Mutating a minibinder against a Fis family response regulator

The starting design is a 70-residue minibinder that rests two helices against its target, a bacterial Fis family DNA-binding response regulator. All structures and binding outcomes here are computed, and none has been checked by experiment.

Target sequence: MSTAPVDQRPSLLLVDDDSTLRERLARAFRERGWDVTTAGNHEEAMVAARRESPEYAVVDLRMPGQSGLELVRDLLAVDASTRIIVLTGYGSISTTVDAIRLGAVNYLPKPADADDILAAFARAEEAPNVAAPETLQAPSLARAEWEHIHRVLADSAGNISEAARKLGIHRRSLQRKLQKYPPSR

Starting design: HMTELERIIRSYQEQVAEKERQAAAILAKWNALDPELDAAQRRELKGQMQDLFFKIFNLEVQLQAARAQQ

Here is the predicted structure of the unmutated complex.
């Protein structure tokens, strides 16, 4: 970790006790350019999350040992900006409701592949809350976002981790936004 | 003798059970199809299972809310 550029790939913590499914999903996400860490249980997931909180997590609710519900709570306690999707079977729907109330951003029934999971993350991010305003003179959302980000970054004296916390987003998300939105007038 | 709230709760439980049976039947059909030769049909059946799951989820939210009023 000398002076190399910070890794800006989306990070995923994938937690499922089924090693075959877990490794197939991990491979599919890695082929899509994601930085994937896998865990077979609650303890392994928490070791990984304490080392580096993930930007995204997928949690199977039917893991042995501790419930997946406890893991959702504990991951969000490490980093509230982690975006969590739960995977579930049809016999676990009340537990799925509880997971959403704890802060999971979406859920999917099994069987689910990487494309299903990506779409579920995308749906959770697409709030249909913005009807485009009458656009006669509105600044672009990208420009307004850039100005807000840079104001918060300046208020944080250039500390990216502090700025990310103030913005309520994961540090990797902020780093990608800073690379993707060069200054413009 | 049964209250209106108890009738509502039972109605939600019956709807959940019916939709779970429908989802199980679709899953069985999905498992019987060839992943490559029947890929389009498998995608459609998976979408139907996901739509049923959303419906069951919403019923479960209503059921929990109704139970909380008892």
């Amino acid at each position: 970790m000398s002076t190399a550029p910070v890794d800006q790939r989306p990070s995923l913590l994938l937690v499922d006790d089924d090693s075959t499914l877990r490794e197939r999903l991990a491979r599919a996400f890695r082929e899509r350019g994601w930085d994937v860490t896998t865990a077979g249980n609650h303890e392994e997931a928490m070791v990984a999350a304490r080392r580096e909180s993930p930007e995204y997590a997928v949690v199977d609710l039917r893991m042995p040992g501790q419930s997946g519900l406890e893991l959702v709570r504990d991951l969000l306690a490490v980093d509230a900006s982690t975006r969590i999707i739960v995977l579930t079977g049809y016999g676990s729907i009340s537990t799925t409701v509880d997971a959403i109330r704890l802060g999971a951003v979406n859920y999917l029934p099994k069987p689910a592949d990487a494309d299903d999971i990506l779409a579920a993350f995308a749906r959770a991010e697409e709030a249909p809350n913005v009807a485009a305003p009458e656009t006669l003179q509105a600044p672009s959302l990208a420009r307004a976002e850039w100005e807000h980000i840079h104001r918060v970054l300046a208020d944080s004296a250039g500390n990216i981790s502090e700025a990310a916390r103030k913005l309520g987003i994961h540090r990797r998300s902020l780093q990608r936004k800073l690379q993707k939105y060069p200054p413009s007038r | 003798h049964m209250t209106e709230l108890e009738r509502i709760i039972r109605s939600y439980q019956e709807q959940v059970a019916e939709k779970e049976r429908q989802a199980a039947a679709i899953l069985a059909k999905w498992n019987a199809l060839d992943p490559e030769l029947d890929a389009a049909q498998r995608r459609e059946l998976k979408g139907q299972m996901q739509d049923l799951f959303f419906k069951i989820f919403n019923l479960e939210v209503q059921l929990q809310a109704a139970r909380a009023q008892q």

Helix 2 of the binder supplies most of the interface. Its F53 and F57 lie on a largely hydrophobic surface spanning a target helix (I93, T96, V97, I100) and nearby strand residues (T88, Y107, P109). To either side, binder K46 pairs with target D113 and D116, and binder Q64 hydrogen-bonds to target R101. From helix 1, A23 and W30 reach the target loop residues Y90 and P111, respectively. This design is the first running best.

1. Problem: What does F57G, in binder helix 2, do to binding? Solution: It is predicted to weaken binding. The F57 ring lies against target T96, V97, I100 and Y107, whereas the glycine design cannot be placed reliably on the target. Removing the side chain probably leaves this hydrophobic patch uncovered. F57 stays.

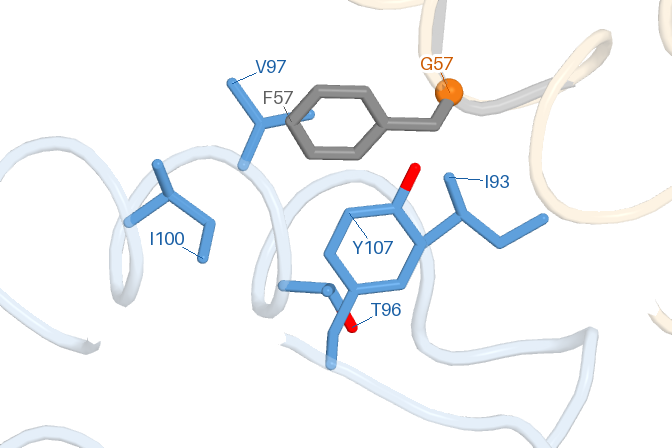
F57G is overlaid on the earlier pose near target I93, T96, V97, I100 and Y107, with the old side chain in gray, the new residue in orange and target residues in blue. Only one of the repeated predictions is pictured each time, with dashes for its possible hydrogen bonds; only those that persist from model to model count as bonds in the text.

2. Problem: How does the helix 2 mutation M49Q fare? Solution: Predicted affinity is lower. M49 touches target P111 and makes a backbone hydrogen bond to target Y90, but glutamine yields no dependable pose. A polar amide may be a poorer neighbor for the proline ring than methionine, which is retained.

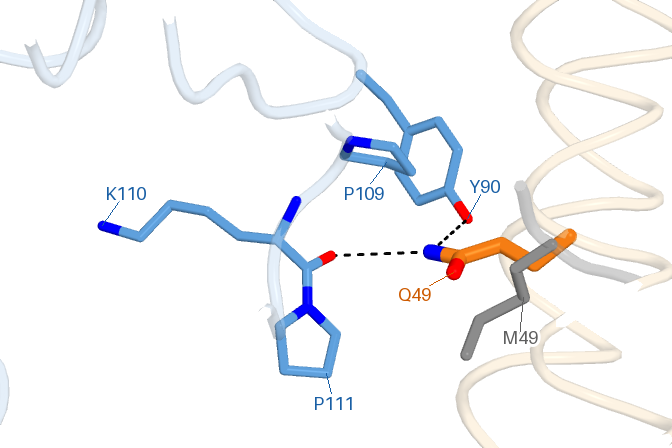
M49Q is shown with target Y90, P109, K110 and P111.

3. Problem: What follows when F54W enlarges a ring on helix 2? Solution: Binding is predicted to weaken, so the mutation is dropped. F54 only grazes target Y107, yet with tryptophan the binder's placement becomes uncertain. So light a contact explains little, though the larger ring may not fit at the edge of the interface.

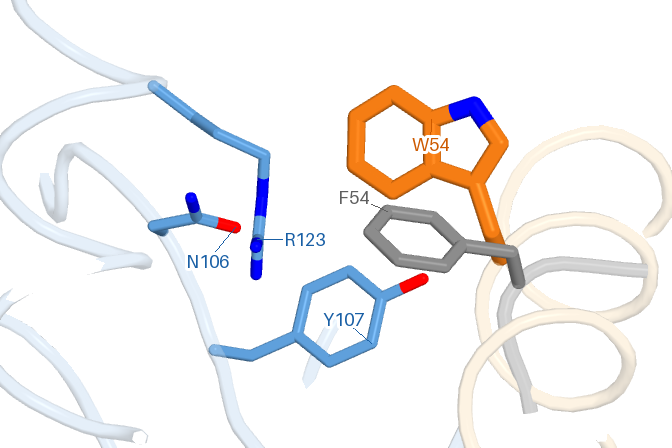
F54W is shown with target N106, Y107 and R123.

4. Problem: Does K46I, in helix 2, raise or lower predicted affinity? Solution: It lowers predicted affinity. K46 forms salt bridges with target D113 and D116, and no convincing complex emerges with isoleucine. An uncharged side chain cannot pair with these acids, which likely accounts for the loss. The lysine is kept.

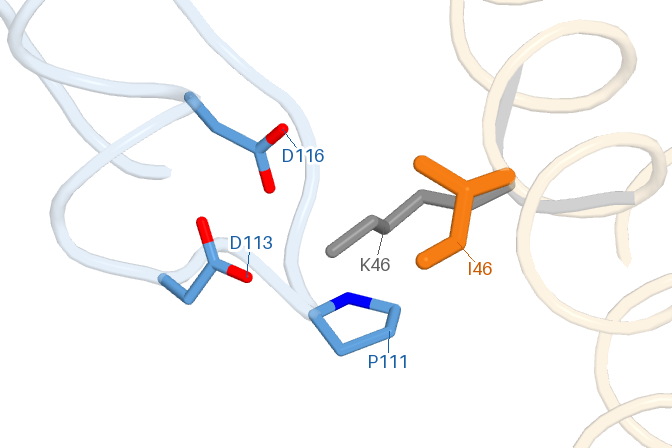
K46I is overlaid on the earlier pose beside target P111, D113 and D116.

5. Problem: What is the effect of lengthening an acid on helix 2 with D51E? Solution: Predicted affinity is essentially unchanged. Neither residue keeps a lasting contact with the target, and the charge is the same, so the interface presumably sees little difference. The running best keeps D51.

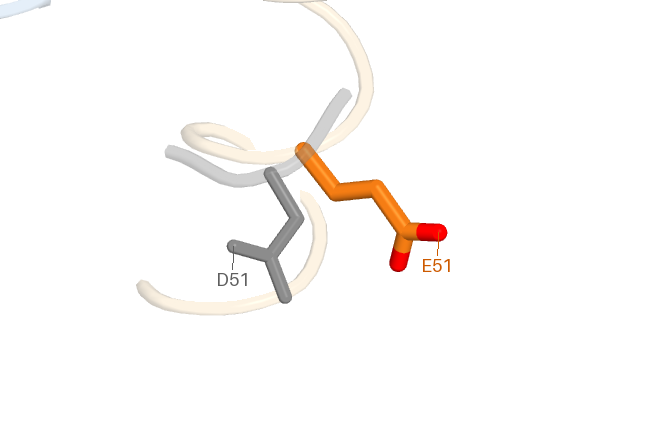
D51E is shown with no target residue near enough to draw.

6. Problem: How does binding respond to V61Y in helix 2? Solution: It is predicted to weaken. The compact V61 sits against target V97, while the tyrosine design finds no well-defined position. A long aromatic side chain may be too much for the space where these helices meet. V61 remains.

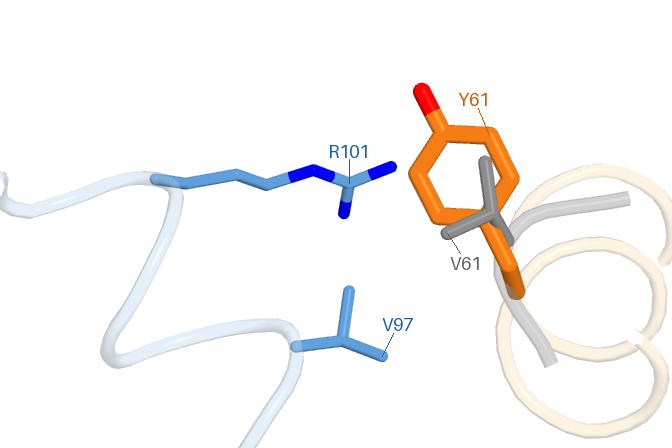
V61Y is shown with target V97 and R101.

7. Problem: What happens when F57H puts a different ring on helix 2? Solution: Predicted affinity falls, and F57 stays. Phenylalanine's packing with target T96, V97, I100 and Y107 gives way to an uncertain pose. Histidine is aromatic, but it is smaller and more polar, and probably covers this greasy surface less well.

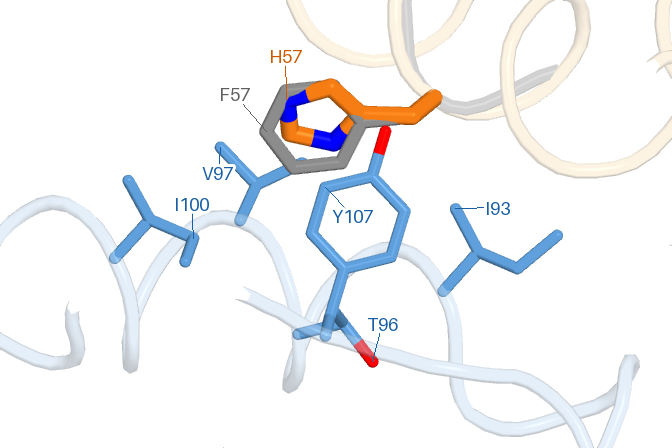
F57H is overlaid on the earlier pose among target I93, T96, V97, I100 and Y107.

8. Problem: What does W30Y, in helix 1, do? Solution: It is predicted to strengthen binding. Both rings rest on target P111, in keeping with the common pairing of aromatic faces with proline. The smaller tyrosine may sit more comfortably, although the shared contact does not reveal why it is preferred. W30Y joins the running best.

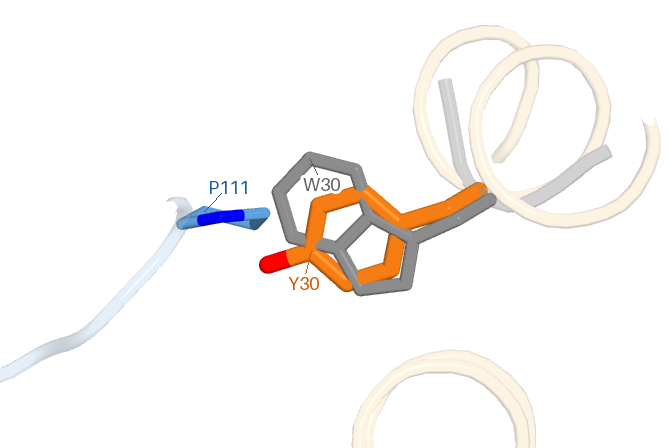
W30Y is shown with target P111.

9. Problem: With Y30 in place, how does F57W in helix 2 fare? Solution: Predicted affinity is far lower. F57 fits among target T96, V97, I100 and Y107, but the tryptophan design has no trustworthy pose, perhaps because its double ring is too bulky. Together with glycine and histidine, this suggests a site matched to phenylalanine in both size and hydrophobicity. F57 is retained.

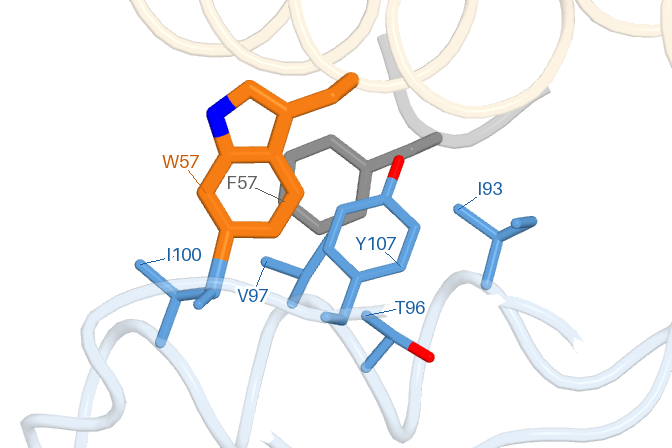
F57W is shown with target I93, T96, V97, I100 and Y107.

10. Problem: What comes of I56M, an exchange of hydrophobic residues in helix 2? Solution: It is predicted to strengthen binding greatly. In the running best, I56 touches target Y90 and I93, while M56 touches just I93, so the contacts do not explain the gain. One possibility is that flexible, unbranched methionine settles against I93 with less strain. I56M is carried forward alongside W30Y.

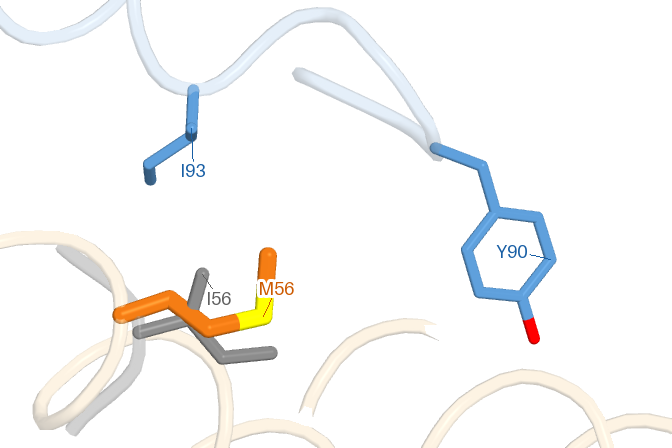
I56M is shown with target Y90 and I93.

11. Problem: What does adding a positive charge to helix 2 with Q50R do? Solution: Predicted affinity stays about level. Q50 leans on target P109; arginine keeps that contact, reaches target L108 and forms a salt bridge with target D116. Elsewhere, binder E60 gains a hydrogen bond to target S94, but binder F53 and F57 lose their contacts with target Y90 and I93, respectively. These gains and losses may cancel. Q50 stays.

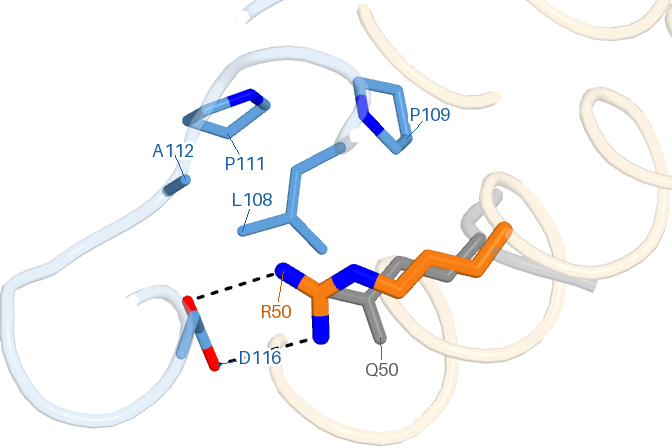
Q50R is shown with target L108, P109, P111, A112 and D116.

12. Problem: How does Y30R, in helix 1, compare with the running best? Solution: It is predicted to weaken binding. Tyrosine lies against target P111, which arginine only brushes. Since tryptophan also packed there, the proline seems to favor a ring over a flexible, charged chain. Y30 is kept.

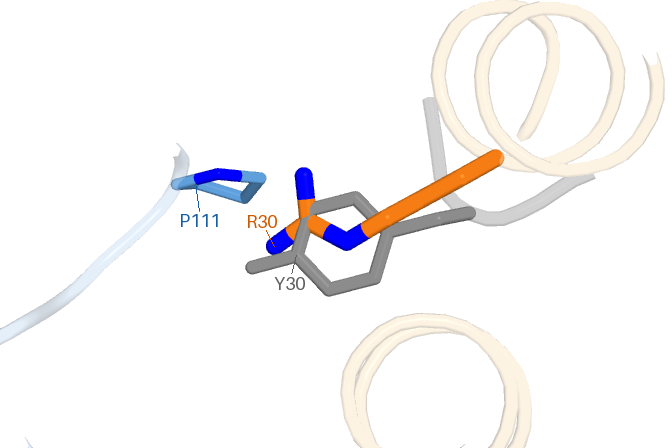
Y30R is shown with target P111.

13. Problem: What happens when E60Y replaces an acid on helix 2 with a ring? Solution: Predicted affinity is lower, so E60 remains. Both side chains contact target I93, S94 and V97, leaving the cause unclear. Glutamate may suit the spot because its flexible stem can meet the hydrophobic residues while its polar tip lies near the serine.

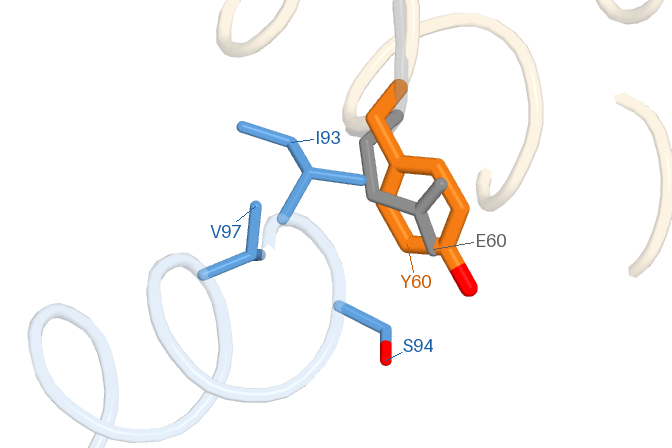
E60Y is shown with target I93, S94 and V97.

14. Problem: What about E60A at the same position? Solution: Binding is predicted to weaken sharply. Alanine gives up the packing against target I93, S94 and V97 and only skims V97 and I100. The position appears to need reach, although the tyrosine design suggests that reach alone is insufficient. E60 again stays.

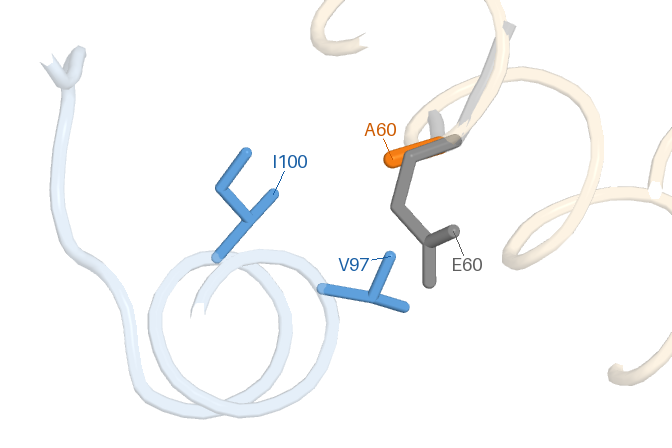
E60A is shown near target V97 and I100, with the old binder overlaid on the new pose.

15. Problem: How does shortening a helix 2 side chain with M49V affect binding? Solution: Predicted affinity is much the same. M49 meets target P111, whereas valine meets target P109 and binder L27 takes up packing on P111. That rearrangement may compensate. Set beside M49Q, tested in the starting design, it suggests that nonpolar character matters more here than length. The running best keeps M49.

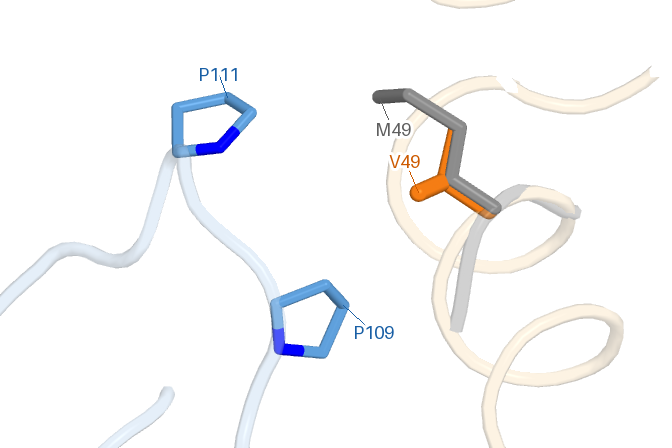
M49V is shown with target P109 and P111.

16. Problem: What does L27R, in helix 1, do? Solution: It makes no clear difference to predicted affinity. Leucine's faint contact with target P111 becomes a faint one between arginine and target Y90, and binder M49 gains a backbone hydrogen bond to Y90. The position seems peripheral enough to tolerate a charge. The mutation is not adopted.

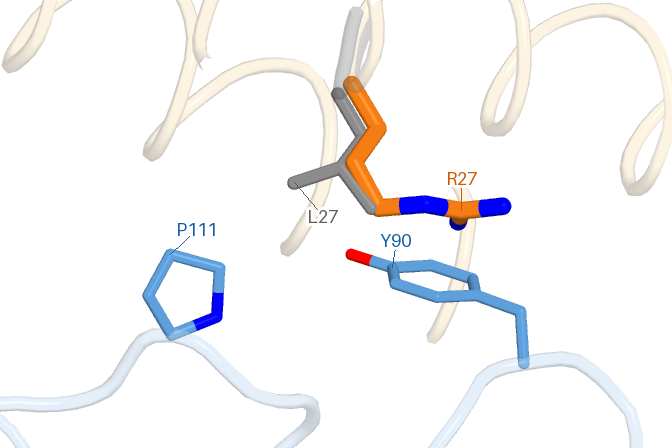
L27R is shown with target Y90 and P111.

17. Problem: How does a ring fare at that position, with L27Y? Solution: Predicted affinity holds roughly steady, and L27 stays. Tyrosine rests more fully on target P111 than leucine does, but binder F57 loses contact with target I93. A gain at the rim may be offset in the center, or position 27 may simply matter little.

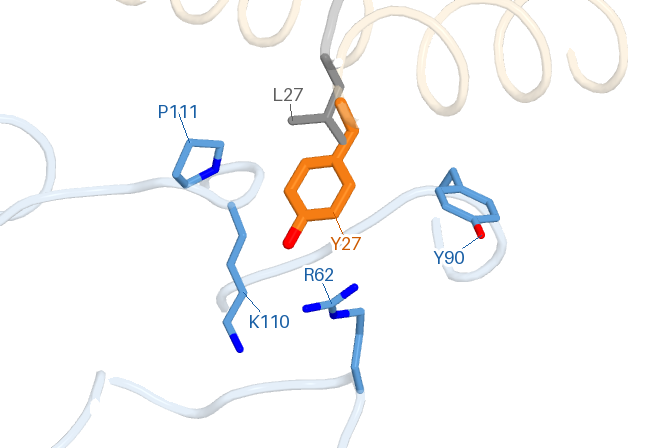
L27Y is shown with target R62, Y90, K110 and P111.

18. Problem: What follows when A23F enlarges a side chain on helix 1? Solution: Predicted affinity is higher. Alanine touches only target Y90, while phenylalanine keeps that contact and extends to target P109. The ring probably buries nonpolar surface that a methyl group cannot reach. A23F enters the running best.

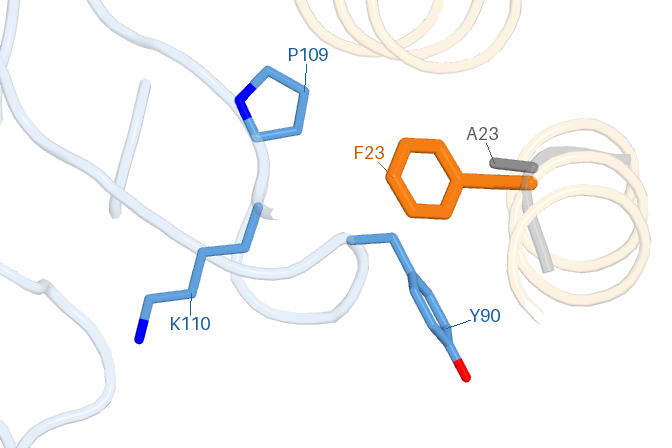
A23F is shown with target Y90, P109 and K110.

The best design overall combines A23F, W30Y and I56M. Its predicted affinity is far higher than that of the starting design, and its interface is modelled with confidence.

Final design: HMTELERIIRSYQEQVAEKERQFAAILAKYNALDPELDAAQRRELKGQMQDLFFKMFNLEVQLQAARAQQ

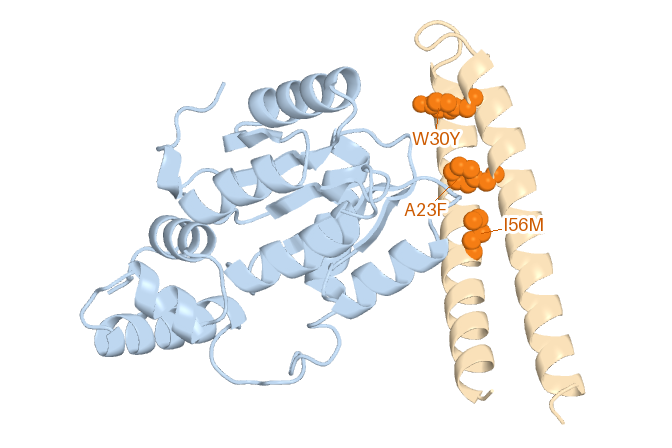
The whole final complex is shown with the target in pale blue, the binder in pale orange and the side chains that differ from the start as orange spheres.

Against this target, the predictions favor a hydrophobic center on binder helix 2. F57 covers target I93, T96, V97, I100 and Y107, and phenylalanine is preferred there to glycine, histidine and especially tryptophan. Methionine is strongly preferred to isoleucine at binder position 56, and in the final complex it touches both target Y90 and I93. Binder F53 also packs broadly, although no mutation tests its contribution.

Around that center, the predictions favor lysine at binder position 46 for target D113 and D116, glutamate at 60 against target I93, S94 and V97, a nonpolar residue at 49 and a compact valine at 61. On helix 1 they favor aromatic rings: phenylalanine at 23 for target Y90 and P109, and tyrosine at 30 for target P111.

Binder positions 27, 50 and 51 tolerate the mutations tried, but none raises predicted affinity, even with an added salt bridge. The predictions argue against removing the charge at 46, placing glutamine at 49 or arginine at 30, adding bulk at 54, 57 or 61, and exchanging E60 for tyrosine or, above all, alanine.